# Fitting a nanobody to a MarR family regulator

This helical site poses a mixed chemical problem. Hydrophobic side chains lie close to glutamates, so a binder must cover an oily surface without stripping water from charged groups and leaving them unpartnered. The target is a MarR family winged helix-turn-helix transcriptional regulator from Duodenibacillus, and the binder is a nanobody. All structures and outcomes here are model predictions, with none measured in an experiment.

Target sequence: MRTNKHTPSPAQELPRKIARLHALTRARIEALLAQHGITDIEPCHGDIFTVLFAEKSLPLTELAAKTHRCKSTVSVMVGRLVKAGWLQKTADPEDARRITVALTEKGRKIEGIFEAVSEALIKDLSAGFTEEELRVFEGLMDRMSGNFS

Starting nanobody: QVQLVESGGGLVQPGGSLRLSCAASGSSFRFYSRGWYRQAPGKQRELVAHISSSGSTNYADSVKGRFTISRDNAKNTVYLQMNSLKPEDTAVYYCNEQPLEWSRELGFFIPLPRSWGQGTQVTVSS

Modelled complex:
């Protein structure tokens, strides 16, 4: 057991513990996705999926606008997701620059997988806690977040 | 904002059946789950049945084999078929919707707060 000289105050430990919990949470998400065979989707791709889950299909330029990204960045991301089989592109026969992006059949199934992973993450995070403990923790996190607003 | 409207509650004898409906209107997220919860007097609200966006279902042990949750995405409606009702099933039944939102900070989907209906009373009594 360390002496008091080697034990930081609880406040001094907050930045490290917050960073560590975030990293552990991210690692768990990646592990859960891998259990479903999903290893080729990066976090930066998520907002693309969010838009495509809400829309049947849309032009690449609209996808860029809705994700607040430049067209060239979105084009590269879409290209990778097409190569991996999640998305498909269709060019307008009259204007090759007008590209429509949509989910493939494989890509539509990913919506249910993302839901299952989110549910599993919640179970993992809350394991071993009572509802009252989680409620207290939520309140404390809200107060701490409020210090920055 | 989504509004959830429940219907189909009422008074029924033990062994009877009821079908609850939950219609959503207004703006709603397509990436979401729906569930039925119930709350009897003096008890905590408890999950009865849940259906994911992909159609996967989950039930409380006390209702397995008797209740069936289903969804009709074209009508934006979720149903709870309740068979072989018992006095213990007496409660106010609430439907909810829980959207999933992409969190840039986490790099994955997180649940947003649930939207709840006003509830419909189910009473099982002879």

Numbering is sequential along each chain and follows no antibody scheme. Each mutant is built from and compared with the template, the best design so far.

## The CDR3 loop and the hydrophobic surface

What is the effect of S52N+F108I, where binder Ser52 grazes target Glu115 and binder Phe108 lies against target Ile29, Leu33, Phe114, Val117 and Ser118? Predicted binding is essentially unaltered, and the template stays. Asn52 hydrogen-bonds to Glu115, while the smaller Ile108 keeps only Ile29 and Val117. A polar gain may offset lost packing.

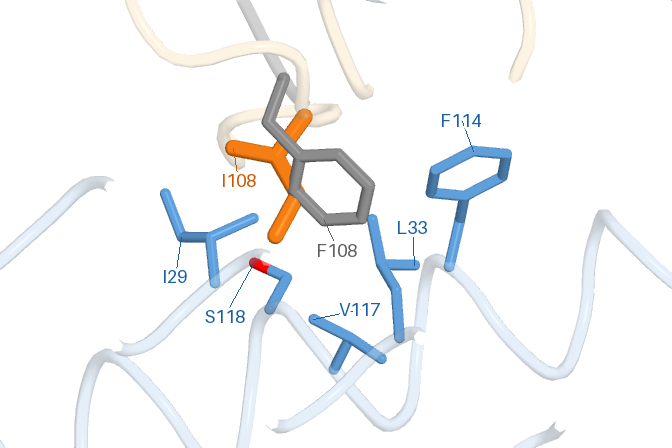
F108I beside target Ile29, Leu33 and Phe114, with the old side chain gray, the new one orange and target residues blue. Dashes in these pictures mark polar contacts in a single prediction; only those that persist from model to model count as bonds in the text.

Binder Ser33 skims target Glu115, Trp102 rests on target Pro43 and Gly46, and Phe108 covers the hydrophobic patch. How does S33K+W102F+F108Y compare with the template? It is predicted to bind worse. Lys33 forms a salt bridge with target Glu119 and both new rings keep the old contacts, but binder Phe109 loses its backbone hydrogen bond to target Ser118. That loss may matter, though no single replacement can be blamed.

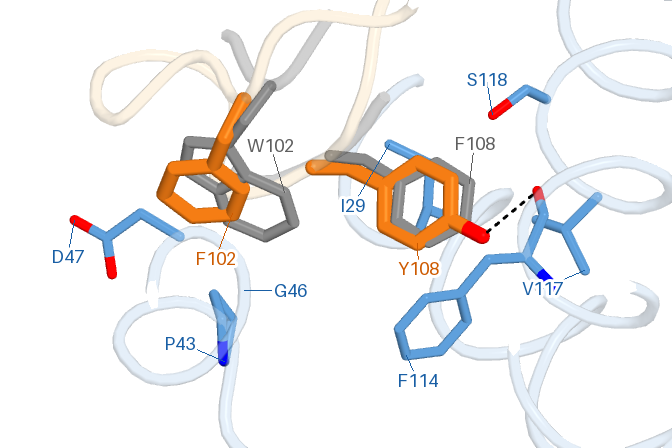
F108Y and W102F near target Ile29, Pro43, Gly46 and Phe114.

## CDR1, CDR2 and CDR3 along the acidic helix

Binder Arg30 lies at the fringe of target Phe53 and Glu111, and Leu100 leans on target Glu115. What does R30A+L100Y do to complex formation? It is predicted to be favoured, and this mutant becomes the template. Ala30 tucks against target Ala54, while Tyr100 contacts target Glu115 and Ser118 and hydrogen-bonds to Glu119. Binder His50 gains a hydrogen bond to Glu115 as Ser53 loses one. Tyrosine plausibly suits this acidic surface by combining a ring with a hydrogen-bond donor, although the two replacements share the credit.

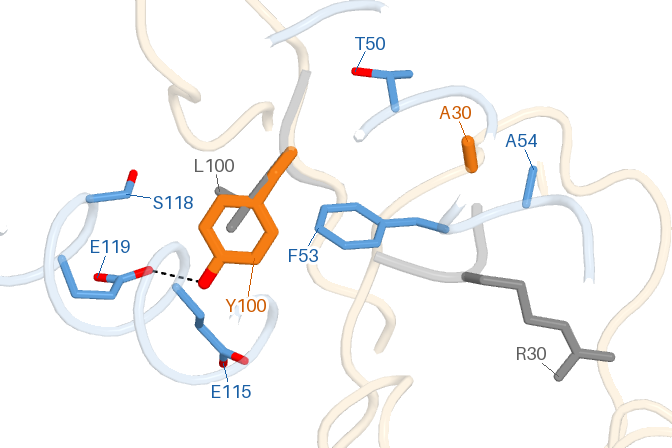
L100Y and R30A with target Ala54, Glu115, Ser118 and Glu119.

Does S54R+Y100N+I110A improve affinity? Besides Tyr100, it replaces binder Ser54, which brushes target Glu111 and Gly112, and Ile110, which brushes target Ser118. No, predicted affinity drops sharply. The mutant cannot be placed reliably on the target. Asparagine may be too short to reach Glu119, but the other replacements could contribute.

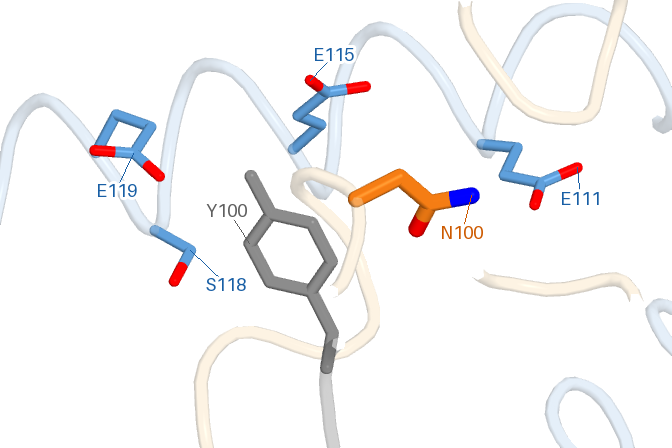
Y100N overlaid on the template's pose, near target Glu115, Ser118 and Glu119.

Binder Phe31 nestles among target Phe53, Glu111, Phe114 and Glu115, Ser54 sits at the rim, and the Gly107 backbone hydrogen-bonds to target Arg26. Does F31D+S54G+G107S make the binder stickier? No, it is predicted to be far less sticky, with no trustworthy bound arrangement. Aspartate would bring negative charge near the glutamates, and serine might strain a turn that needs glycine.

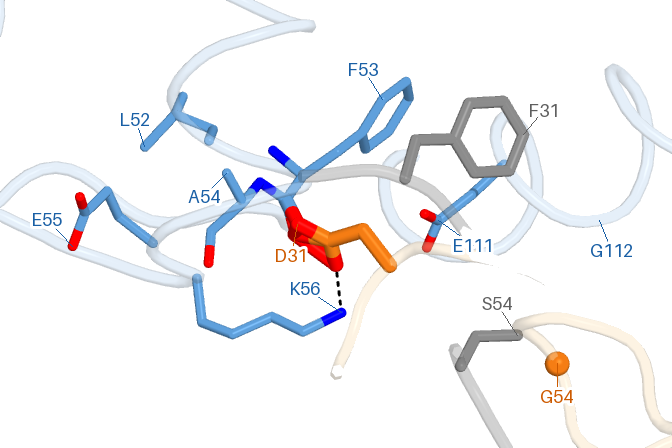
F31D and S54G near target Phe53, Ala54, Glu111 and Gly112.

What is the effect of F31W+L106P+F109Y? Along with Phe31, it replaces binder Leu106, which contacts target Thr25 and Ile29 and bonds through its backbone to Arg26, and Phe109, which lies on target Phe53 and Phe114. Predicted binding suffers badly, and the placement is uncertain. Proline could distort CDR3, or tryptophan could crowd its neighbours.

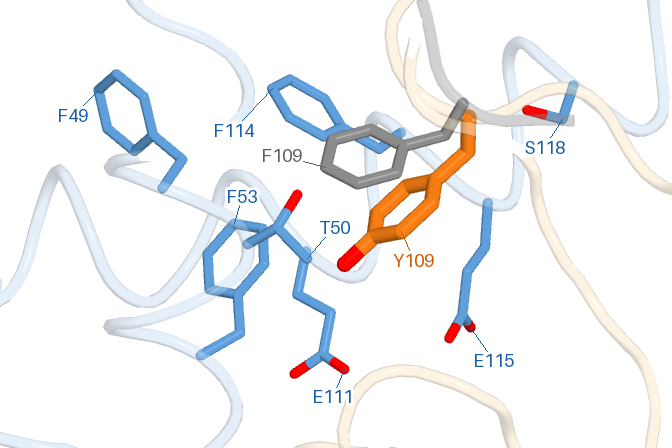
F109Y among target Thr50, Phe53, Phe114 and Ser118.

Binder Tyr32 and Ser54 both touch target Glu111 only lightly. How does Y32F+S54Y compare with the template? It is expected to bind comparably and is not carried forward. Phe32 makes no lasting contact, while Tyr54 settles against target Glu111 and Gly112. Extra contact at this rim apparently adds little.

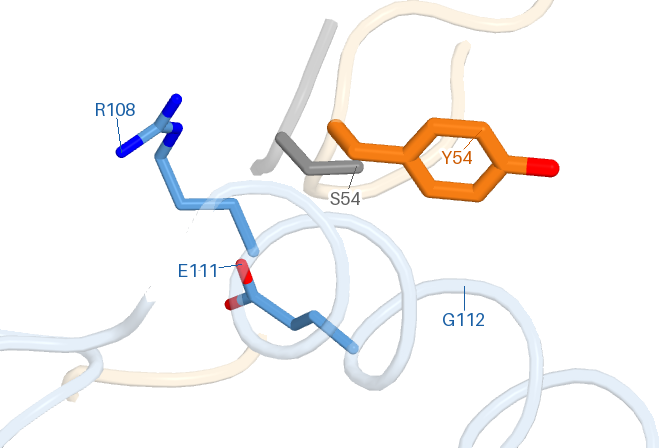
S54Y beside target Arg108, Glu111 and Gly112.

What does F31K do to complex formation, replacing the binder ring that sits between the target's phenylalanines and glutamates? Complex formation is predicted to be disfavoured. Lys31 only grazes target Phe53 and Glu111, and binder His50 and Tyr100 lose their hydrogen bonds to target Glu115 and Glu119, respectively. A positive charge alone seems a poor substitute for the ring's packing.

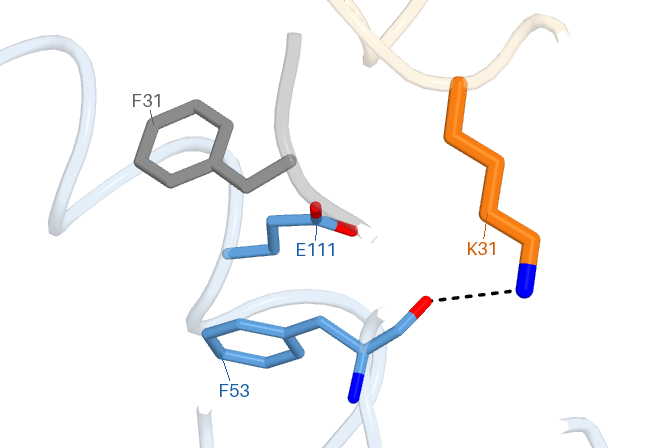
F31K near target Phe53 and Glu111, with the template overlaid on the mutant's pose.

Does F31K+S53R+F109Y improve affinity? Here binder Ser53, hydrogen-bonded to target Glu111, changes together with the rings that meet target Phe53 and Phe114. No, predicted affinity is steady, and the template stays. Lys31 has no stable contact, but Arg53 lies against target Phe53 and forms a salt bridge with Glu111. Tyr109 retains the old contacts and adds hydrogen bonds to target Thr50. Together these replacements appear to make up for losing Phe31.

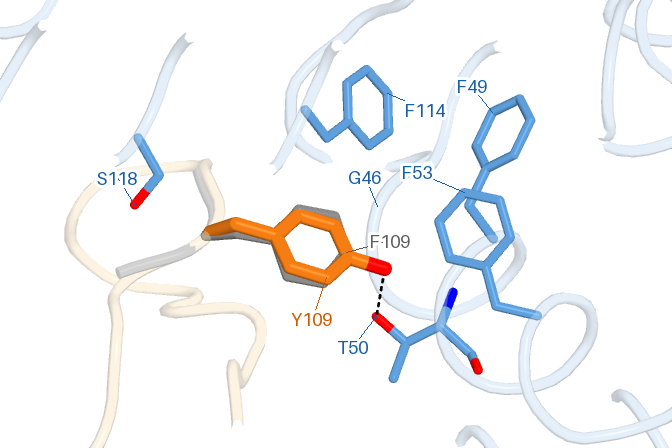
F109Y with target Thr50, Phe53, Phe114 and Ser118.

## The edges of the site

Binder Ile110 makes glancing contact with target Ser118. Does I110L make the binder stickier? Yes, it is predicted to be stickier, and it becomes the template. Leu110 lightly touches target Ser118 and Leu121, too small a change in contacts to explain the gain.

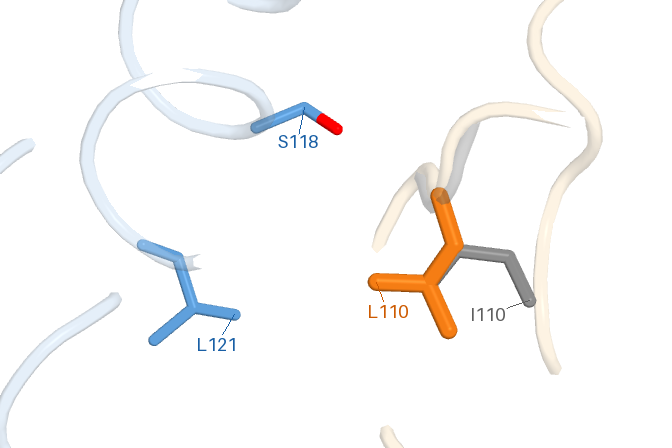
I110L beside target Ser118 and Leu121.

What is the effect of S53R+N58K+S103D, where binder Ser53 now rests on target Glu111, and Asn58 and Ser103 have no consistent target contact? Predicted binding improves, and all three replacements enter the template. Arg53 forms a salt bridge with Glu111 and hydrogen-bonds to the backbone of target Phe53. Binder Tyr100 gains a hydrogen bond to target Glu115, and Phe109 reaches target Thr50. Lys58 and Asp103 still lack steady contacts, so arginine is the likeliest contributor, though it is not isolated here.

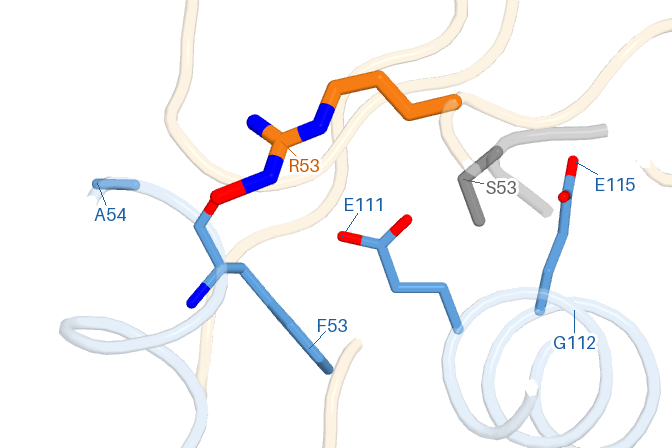
S53R with target Phe53, Ala54, Glu111 and Glu115.

Binder Arg53 links target Glu111 to the backbone of target Phe53. How does R53V compare with the template? It is predicted to bind worse. Val53 still touches Glu111, but the salt bridge and backbone bond are gone, as is binder Phe109's contact with target Thr50. This single replacement suggests that arginine's reach and charge matter.

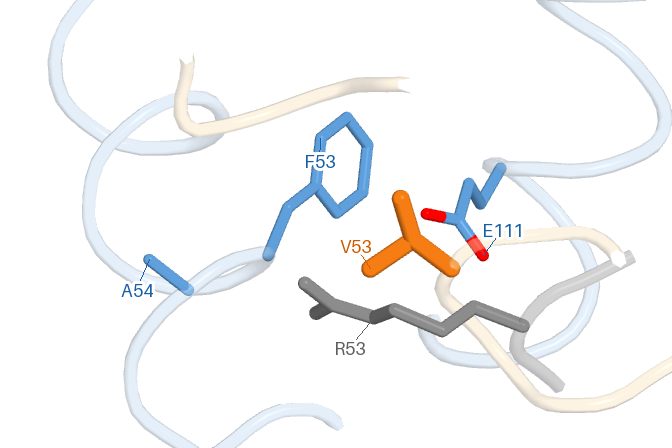
R53V near target Phe53, Ala54 and Glu111.

## The central rings and their neighbours

Binder Phe31 lies on target Phe53 and Phe114, Tyr100 hydrogen-bonds to target Glu115 and Glu119, and Phe108 spans the patch around target Leu33. What does F31Y+Y100W+F108Y do to complex formation? It is predicted to be disfavoured. Tyr31 bonds to target Glu111 and Glu115 but leaves Phe114. Trp100 lacks the tyrosine's hydrogen bonds, and Tyr108 slips off target Leu33, Phe114 and Val117. The new polar contacts probably cannot repay these combined losses.

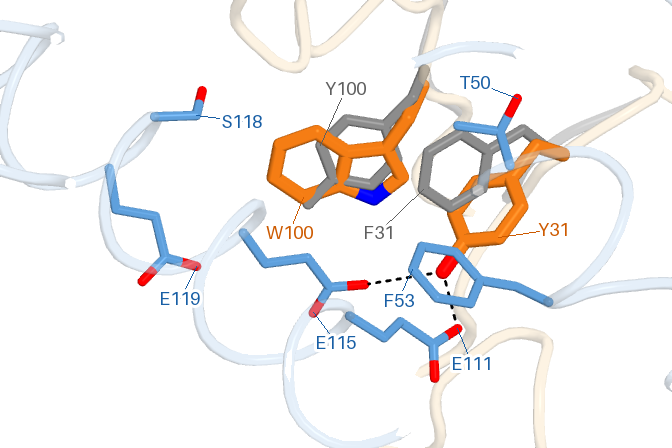
F31Y and Y100W near target Phe53, Glu111, Glu115 and Glu119, with the template overlaid on the mutant's pose.

Does S54Q+L106D+G107W improve affinity? Binder Ser54 skirts target Arg108, Lys109 and Glu111, Leu106 contacts target Thr25 and Ile29, and the backbones of Leu106 and Gly107 bond to target Arg26. No, predicted affinity drops steeply, and no dependable complex emerges. Aspartate would put charge against a largely nonpolar surface, while tryptophan may not fit the turn.

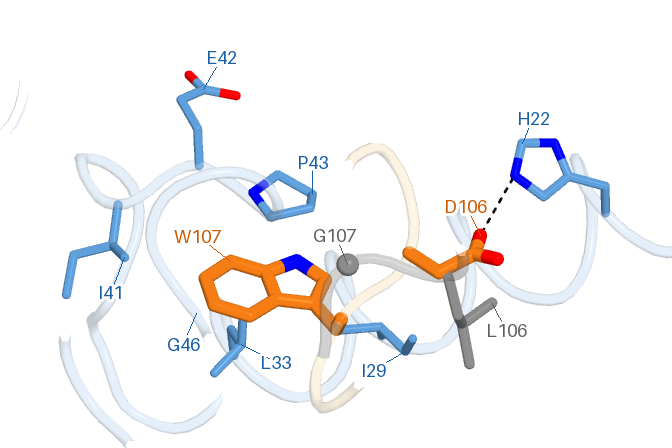
G107W and L106D near target His22, Ile29, Leu33 and Pro43.

Binder Tyr100 rests on target Glu115 and Ser118 and hydrogen-bonds to Glu115 and Glu119. Does Y100L, a return to the starting residue, make the binder stickier? No, it is predicted to be far less sticky. Leu100 merely brushes Ser118, binder Ser33 and His50 lose their bonds to Glu115, and binder Phe109 parts from target Phe49. In this template, tyrosine seems to support the surrounding network as well as making its own bonds.

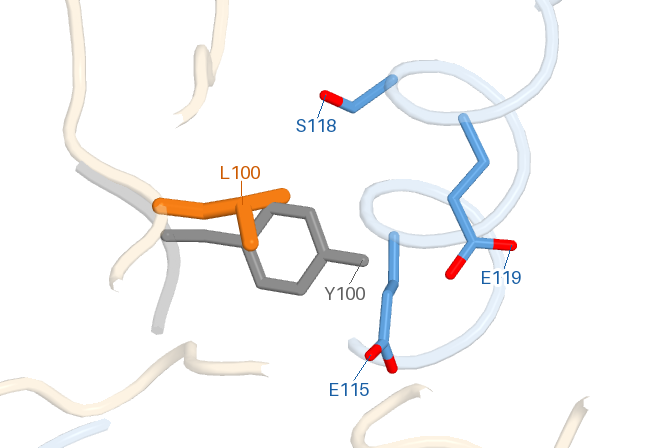
Y100L beside target Glu115, Ser118 and Glu119.

What is the effect of S33R, which replaces a binder serine hydrogen-bonded to target Glu115? Predicted binding suffers. Arg33 forms salt bridges with target Glu115 and Glu119, but binder His50 and Tyr100 lose their bonds to Glu115, and binder Arg53 loses its salt bridge with target Glu111. A long cation here probably disturbs existing partners, which also fits the weaker prediction for the mutant containing Lys33.

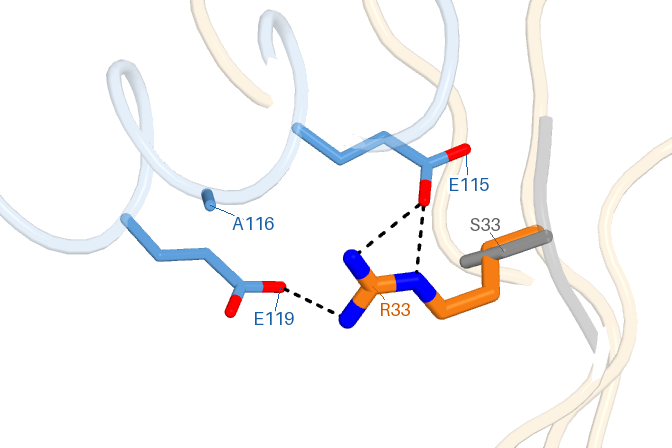
S33R beside target Glu115, Ala116 and Glu119.

## The interface as a whole

The best design carries R30A+L100Y+I110L+S53R+N58K+S103D. It is predicted to bind far better than the starting nanobody, with moderate confidence in the modelled interface.

Its sequence: QVQLVESGGGLVQPGGSLRLSCAASGSSFAFYSRGWYRQAPGKQRELVAHISRSGSTKYADSVKGRFTISRDNAKNTVYLQMNSLKPEDTAVYYCNEQPYEWDRELGFFLPLPRSWGQGTQVTVSS

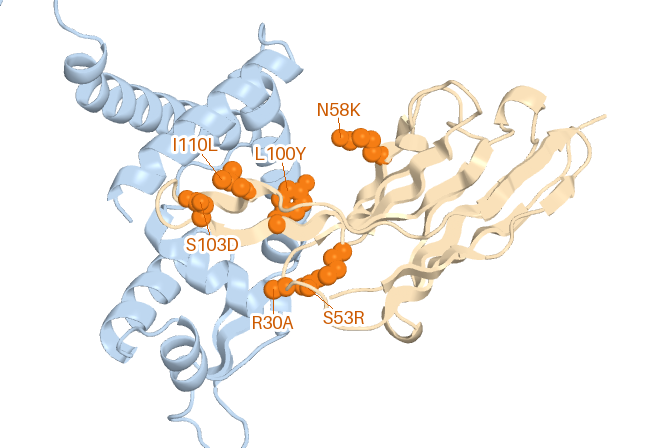
The final complex, with the target pale blue, the binder pale orange and side chains that differ from the start as orange spheres.

The predictions favour hydrophobic cover joined to well-placed hydrogen-bond donors. Binder Phe31 and Phe109 cover target Phe53 and Phe114, while binder Phe108 covers the patch around target Ile29, Leu33 and Val117. Binder Trp102 and Pro111 extend the cover to target Pro43 and Ile122, respectively. Phe31 and Phe108 prove replaceable only alongside other changes. Leucine is preferred to isoleucine at binder position 110, for unclear reasons.

For the target's acidic helix, the predictions favour tyrosine at binder position 100, facing Glu115 and Glu119, and arginine at 53, facing Glu111. A small serine at binder position 33 appears to leave room for His50 and Tyr100 to share Glu115.

The predictions argue against a long cation at binder position 33, lysine alone at 31, and leucine at 100 or valine at 53. Binder Leu106 and Gly107, whose backbones hold target Arg26, look safest left alone, though they change only in combination with other positions. On this surface, an added salt bridge is expected to help only when it preserves the contacts around it.